# Mutating a minibinder against a bacterial SGNH hydrolase-type esterase domain-containing protein

Target sequence: MQQITLIGDSIRRGYENFVHDLLAGRVGMVNPEVNGGTSANVLAHLDPWVMAIRPDIVQVNCGLHDISKPFGEDVAAVPLEDYAKNVRSILTRLKTETDAIVIWAATTPVNQAWHNENKSFDRFEKDVVAYNEVASGIARELDIPINDLFAVVSEAGRDTLLVDDGVHFTPAGYELLGRAVATYLESVLDRL

Starting binder sequence: MDEEKSREFGRKLFKIAMKLRGMDPDEMLKQFKKEAEELAKEFGDDIDSSKYFKEDEDDLWELF

The two are predicted to dock like this:
Amino acid sequence: MQQITLIGDSIRRGYENFVHDLLAGRVGMVNPEVNGGTSANVLAHLDPWVMAIRPDIVQVNCGLHDISKPFGEDVAAVPLEDYAKNVRSILTRLKTETDAIVIWAATTPVNQAWHNENKSFDRFEKDVVAYNEVASGIARELDIPINDLFAVVSEAGRDTLLVDDGVHFTPAGYELLGRAVATYLESVLDRL
Amino acid sequence: MDEEKSREFGRKLFKIAMKLRGMDPDEMLKQFKKEAEELAKEFGDDIDSSKYFKEDEDDLWELF
């Protein structure tokens, strides 16, 4: 039975049970029991989260924690250049140090106005786009397939799927994401 | 209600979170809650700090 690991932040934690249920009896799933955090945190935990688990397939995302900015300041928690270095290190290590099929999941979009009103810091949609562009470029350079969850949400109607904090999803939004991830994973499993 | 004070509170919360990154997750969250509560006392009635603590631990994790 193939073993799958999903790495990600609160968005992954929100959709992962839909993925588990949709693939029940087909795969084993071992995901971290904690939020993945920034790209730096994901990189620092690759050993316990992936290498020690030895999954057959790993899907990884980070970005939402990285783009966070204090109000009125244009310095992200993990600046774009550092995010690029971290993502390159993550994907290179997964590709060279494991036998797993590696999948990069794009970061989901935000509603920055809702976020500004309801959170103590900002996330900007332009930064989600910029960080996704860099991470996707790196994934393509490394021949790592991309599960474009940004497009999944955007095409279905971002604002109909987000809750009032501008970053997390309704149950319908998490179900949509879970179905998209499960469908993507099934396509990968079918090619094994 | 002082919008400028609320934004200053948010900036200081962010700085606290950045200072505490890299700690053990349980210790980090415990220390963050302690420092955030002290900061809220410092700002007093100038802010409505309840809107930053509505979602318990999940909201706080977003800063890390």

The site lay mostly on two target loops, one running from Ser68 to Ala77 and the other carrying Lys119, Ser120, Phe121 and Arg123. The 64-residue binder met the former with Arg7, Arg11, Phe14 and Met18 of its first helix and with Arg21 just beyond. It met the latter with Tyr52, in a loop, and with Asp59, Glu62 and Leu63 of its third helix.

All structures and outcomes here were computed, not measured. Each variant was made from the best design so far, called the parent, and compared with it.

## Variant 1

The binder was altered by leucine in place of Lys51, arginine in place of Tyr52 and phenylalanine in place of Leu63. Its predicted grip loosened, and the parent was kept. Tyr52 had rested against target Lys119 and Ser120, whereas the arginine found no lasting partner. That loss may have outweighed Phe63 reaching target Ser120 and a new salt bridge from binder Lys15 to target Glu73. Position 51 only grazed the target in either form.

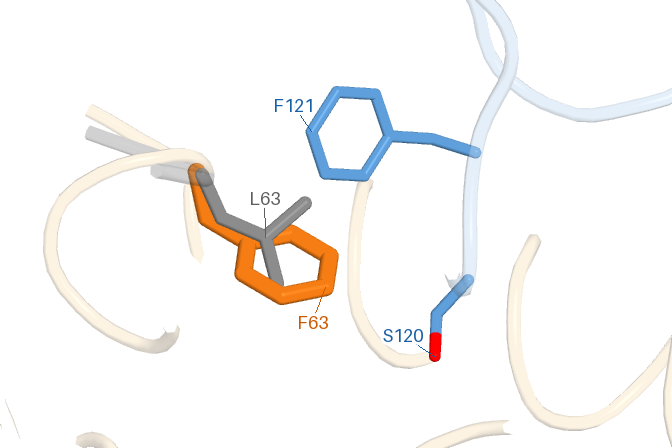
Phenylalanine (orange, the new side chain) in place of Leu63 (gray, the old), beside target Ser120 and Phe121 (blue). In every panel, a dashed line is a polar contact in that particular model; the text counts only contacts that most of the models share.

## Variant 2

With tryptophan in place of Arg7, leucine in place of Phe14 and tyrosine in place of Arg21, predicted binding fell sharply. The variant could not be placed reliably on the target and was dropped. In the parent, Arg7 lay against target Phe71, Arg21 hydrogen-bonded to the backbone of target Ala77, and Phe14 touched both target loops. Disturbing any of these could have been responsible.

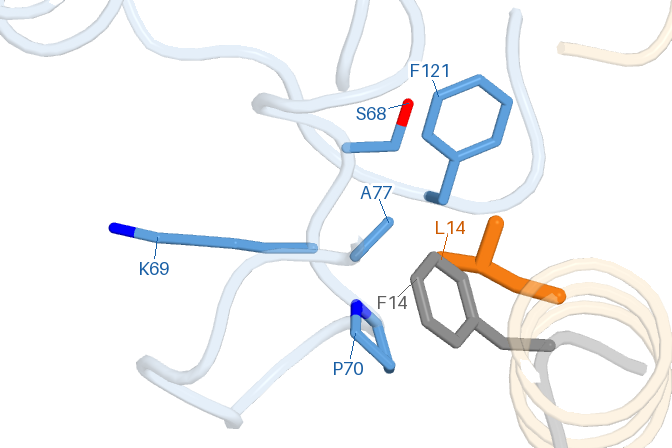
Leucine in place of Phe14, with target Ser68, Lys69, Pro70, Ala77 and Phe121.

## Variant 3

Carrying alanine in place of Gly10, lysine in place of Arg11 and aspartate in place of Glu62, the binder was predicted to roughly match the parent, which was retained. The pose shifted. Ala10 settled against target Phe71 and Ser120, while Lys11 traded a hydrogen bond to the Phe71 backbone for a salt bridge with target Glu73. Asp62 left target Lys119 and Arg123 for target Arg13 and Asn35. Gains and losses apparently balanced.

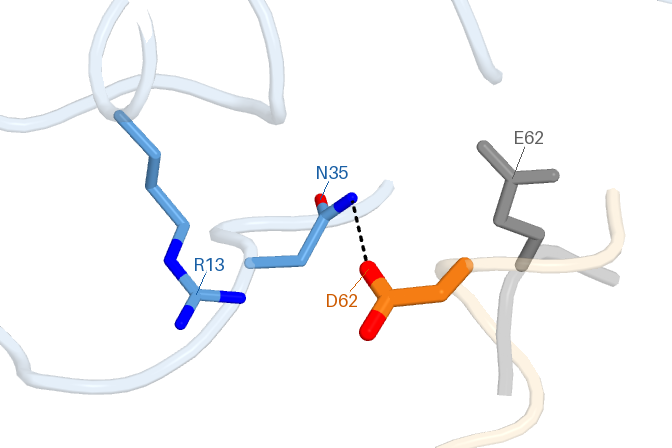
Aspartate in place of Glu62, near target Arg13 and Asn35, with the parent overlaid on the new pose.

## Variant 4

The binder received isoleucine in place of Phe14. Its predicted grip loosened greatly, leaving no trustworthy pose, and Phe14 stayed. The ring had nestled among target Ser68, Lys69, Pro70, Ala77 and Phe121. Isoleucine is also hydrophobic but is smaller and branches near the backbone, so it probably could not fill that space.

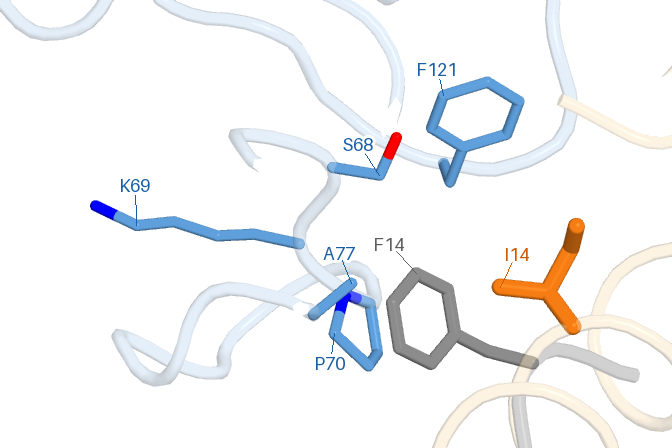
Isoleucine in place of Phe14, among target Ser68, Pro70, Ala77 and Phe121.

## Variant 5

With proline in place of Glu62, predicted binding stayed about level, and the mutation was not adopted. Salt bridges to target Lys119 and Arg123 gave way to packing against target His65, suggesting that these charge pairs were dispensable. Proline usually disrupts helices, but may have cost little so near the chain's end.

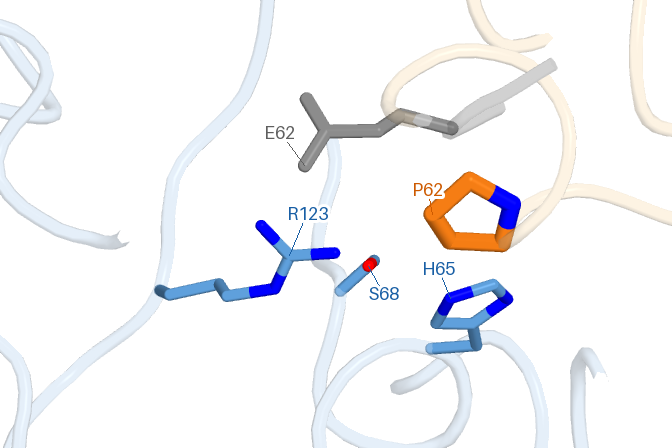
Proline in place of Glu62, near target His65, Ser68 and Arg123, with the parent overlaid on the new pose.

## Variant 6

Carrying glycine in place of Lys51, valine in place of Glu62 and serine in place of Leu63, the binder was expected to be far weaker and was discarded. Its position on the target became uncertain. Glu62 and Leu63 had both covered target Phe121, and shorter side chains may have exposed that ring. Glycine may also have slackened the binder's loop.

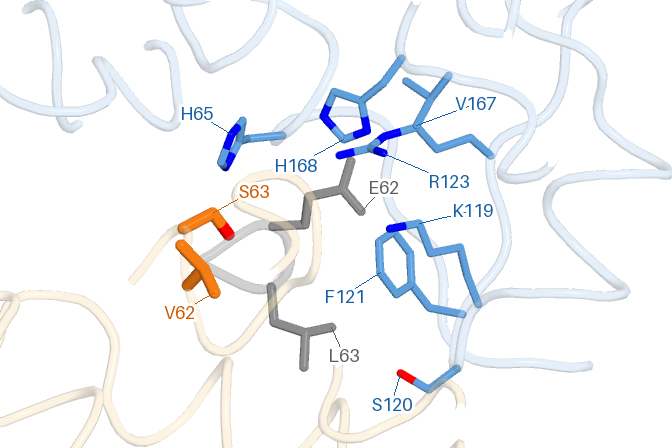
Valine and serine in place of Glu62 and Leu63, overlaid on the parent's pose near target Lys119, Phe121 and Arg123.

## Variant 7

The binder was altered by valine in place of Arg7 and tyrosine in place of both Arg11 and Glu62. Its modelled grip became much looser, with no dependable pose, so the parent stood. Both arginines had leaned on target Phe71, and Arg11 also bonded to its backbone. Losing that hold is a plausible cause, though the bulky Tyr62 may have contributed.

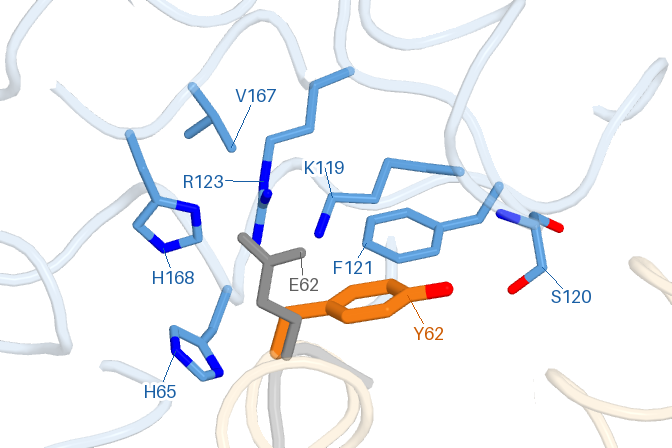
Tyrosine in place of Glu62, overlaid on the parent's pose near target His65, Lys119, Phe121 and Arg123.

## Variant 8

With tryptophan in place of Phe14, predicted binding went up, and this variant became the parent. The larger ring kept all of phenylalanine's partners, extended to target Val75 and Ala76, and hydrogen-bonded to target Ser68. Tryptophan offers both a broad face and a ring NH, which probably suited this partly polar hollow. Nearby, binder Lys15 gained a salt bridge with target Glu73.

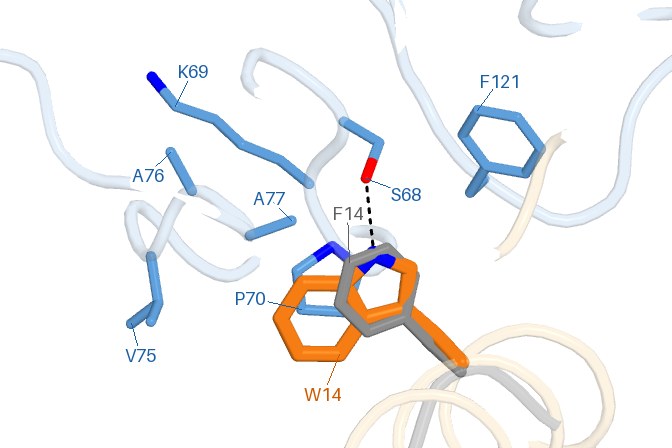
Tryptophan in place of Phe14, among target Ser68, Pro70, Val75, Ala76, Ala77 and Phe121.

## Variant 9

Carrying tyrosine in place of Lys15, the binder was predicted to be little different from the parent, and lysine was kept. Tyrosine replaced the salt bridge to target Glu73 with a hydrogen bond and lay against target Pro70. Elsewhere, binder Trp61 gained packing around target Thr38, while Asp59 and Glu62 lost their salt bridges to target Lys119. The exchange seemed even.

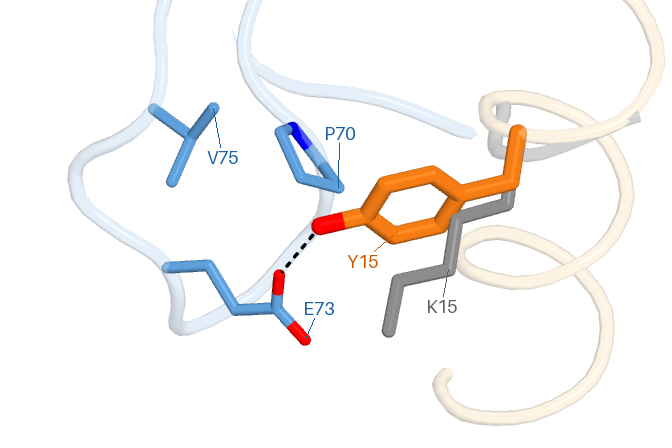
Tyrosine in place of Lys15, beside target Pro70, Glu73 and Val75.

## Variant 10

The binder received valine in place of Trp14, serine in place of Tyr52 and glycine in place of Asp58. Its predicted grip weakened severely, no clear pose emerged, and the variant was set aside. Valine probably underfilled the hollow, much as isoleucine seemed to. However, the tyrosine touching target Ser120 and the aspartate paired with target Arg13 were removed too.

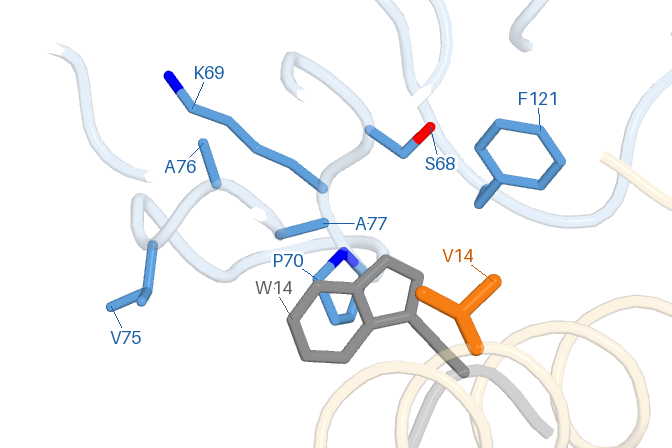
Valine in place of Trp14, with target Ser68, Pro70, Val75 and Phe121.

## Variant 11

With methionine in place of Ser6, lysine in place of Arg7 and glutamate in place of Trp61, predicted binding rose, and all three mutations were carried forward. Lys7 stayed against target Phe71 and added a hydrogen bond to target Asn116, while binder Lys51 gained a salt bridge with target Glu117. These polar links may explain the gain, since Met6 made no persistent contact and position 61 still only brushed the target.

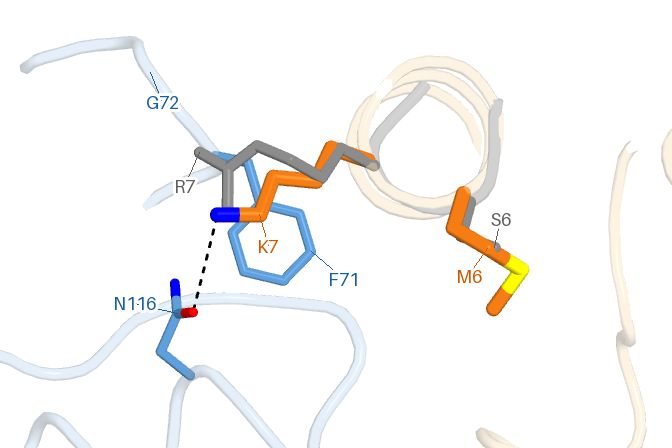
Lysine in place of Arg7 and methionine in place of Ser6, with target Phe71, Gly72 and Asn116.

## Variant 12

Carrying glutamate in place of Arg11, arginine in place of Lys15 and isoleucine in place of Tyr52, the binder was predicted to be far weaker. It lacked a credible pose and was not kept. Arg11 had held target Pro70 and Phe71, and an acid there may have been repelled by nearby target Glu73, the partner of binder Lys15. Removing the Tyr52 ring could have mattered as much.

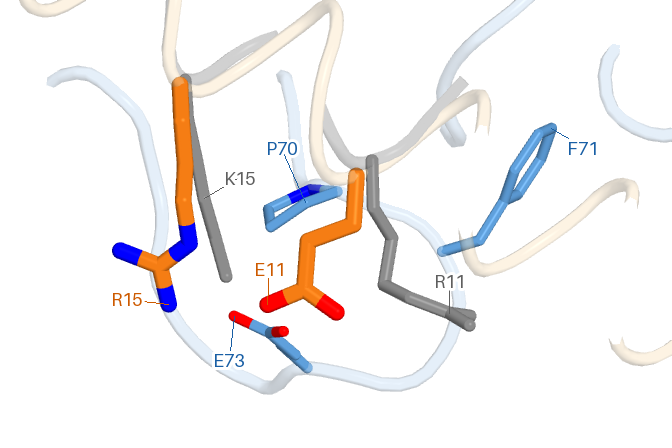
Glutamate and arginine in place of Arg11 and Lys15, overlaid on the parent's pose near target Pro70, Phe71 and Glu73.

## Variant 13

The binder was altered by glutamine in place of Trp14, glycine in place of Ala17 and glutamate in place of Asp26. Its computed grip loosened drastically, its placement was unresolved, and the parent remained. Of the original residues, only Trp14 had steadily touched the target. Glutamine can donate a hydrogen bond but lacks the broad ring, a likely cause, although glycine may also have destabilized the first helix.

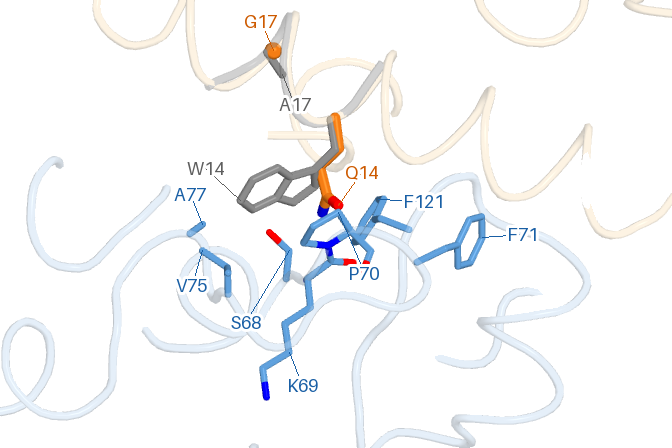
Glutamine and glycine in place of Trp14 and Ala17, overlaid on the parent's pose near target Ser68, Pro70 and Phe121.

## Variant 14

With serine in place of Arg21, glutamate in place of Tyr52 and aspartate in place of Glu61, predicted binding dropped steeply. No reliable complex emerged, and the mutations were discarded. Serine was probably too short to reach the backbone of target Ala77 as arginine had, and glutamate offered no ring to target Lys119 and Ser120. Glu61 had made only glancing contact.

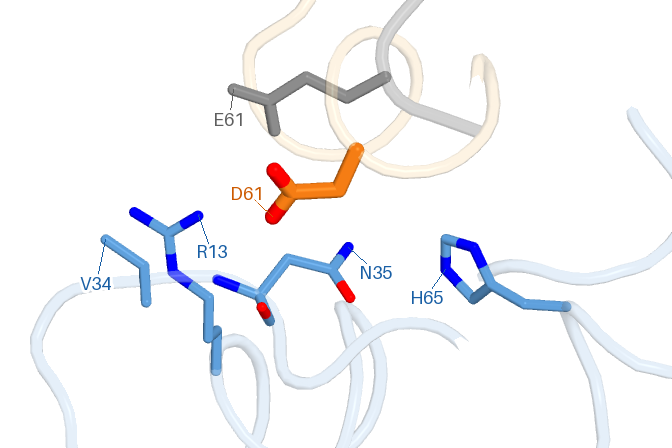
Aspartate in place of Glu61, overlaid on the parent's pose near target Arg13, Asn35 and His65.

## Variant 15

Carrying lysine in place of Tyr52, the binder was expected to be far weaker than the parent, so tyrosine stayed. Lysine kept none of the packing on target Lys119 and Ser120. The effect also spread, as binder Lys7 and Trp14 lost their hydrogen bonds to target Asn116 and Ser68, respectively. This single mutation suggested that Tyr52 helped to seat the whole binder.

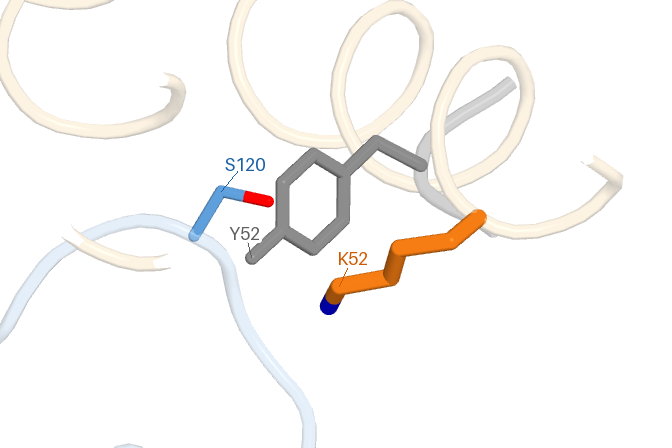
Lysine in place of Tyr52, near target Ser120, with the parent overlaid on the new pose.

## Variant 16

The binder received arginine in place of Pro25 and phenylalanine in place of both Leu29 and Leu63. Its predicted grip tightened, and it became the parent. In the second helix, Arg25 reached target Val34, while Phe29 made no regular contact. Phe63 gave up leucine's packing on target Phe121 and merely skimmed Ser120.

The benefit may have been partly indirect. Binder Tyr52 met target Phe71, Asp58 paired with target Arg13, and Glu61 lay against target Asn35, although salt bridges from Lys51 to target Glu117 and from Asp59 to target Lys119 were lost. No single mutation could be credited.

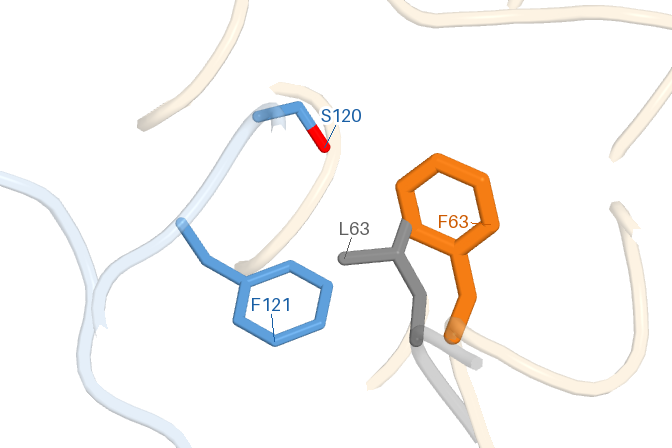
Phenylalanine in place of Leu63, beside target Ser120 and Phe121.

## Variant 17

With arginine in place of Met18, aspartate in place of Glu55 and isoleucine in place of Leu60, predicted binding went down, and the parent was retained. Methionine had covered the small, nonpolar target Ala77, but arginine found no stable contact. One helical turn away, Trp14 lost its hydrogen bond to target Ser68 and its packing on Ala76. Positions 55 and 60 stayed off the interface, making Arg18 the likeliest cause, though it was not tested alone.

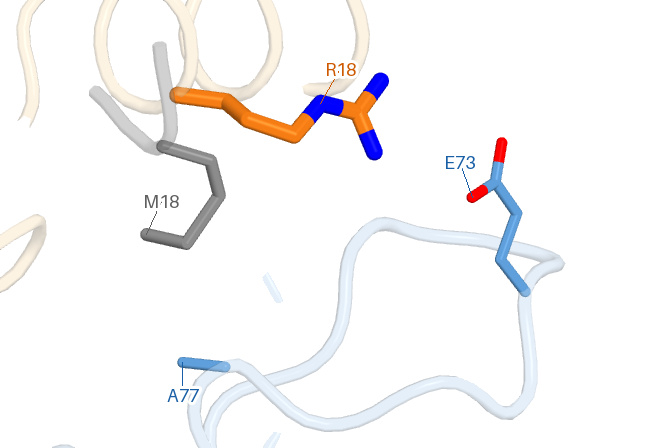
Arginine in place of Met18, with target Glu73 and Ala77.

## The resulting design

Variant 16 was the best overall and was predicted to bind far better than the starting design. It carried Trp14 from variant 8, Met6, Lys7 and Glu61 from variant 11, and its own Arg25, Phe29 and Phe63.

Final binder sequence: MDEEKMKEFGRKLWKIAMKLRGMDRDEMFKQFKKEAEELAKEFGDDIDSSKYFKEDEDDLEEFF

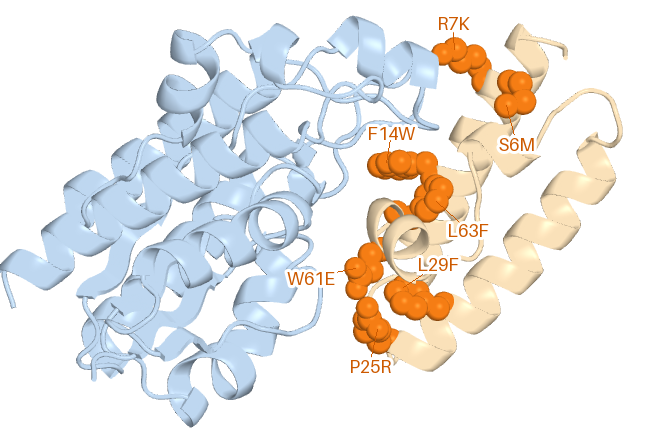
The final complex, with the target pale blue, the binder pale orange and side chains that differ from the start as orange spheres.

## What the target wants from a binder

The predictions most clearly favored two aromatic residues on the binder. At position 14, tryptophan fared better than phenylalanine, spanning the hollow between target Pro70, Ala77 and Phe121 and bonding to Ser68. At position 52, tyrosine lay against target Phe71, Lys119 and Ser120, and every variant that replaced it fared worse.

Evidence for the surrounding positions was less direct, coming mostly from combined mutations. It favored long, basic side chains at 7 and 11 beside target Phe71, a nonpolar one at 18 and arginine at 21 beside target Ala77, and a partner for target Glu73 at 15. The best design also set Arg25 against target Val34 and acids at 58 and 61 against target Arg13. Position 62 could give up its salt bridges with little predicted change.

The predictions argued against smaller, nonaromatic residues at 14 and against removing the ring at 52. More tentatively, they disfavored an acid at 11, a charge at 18, and shortening the side chains at 62 and 63 together.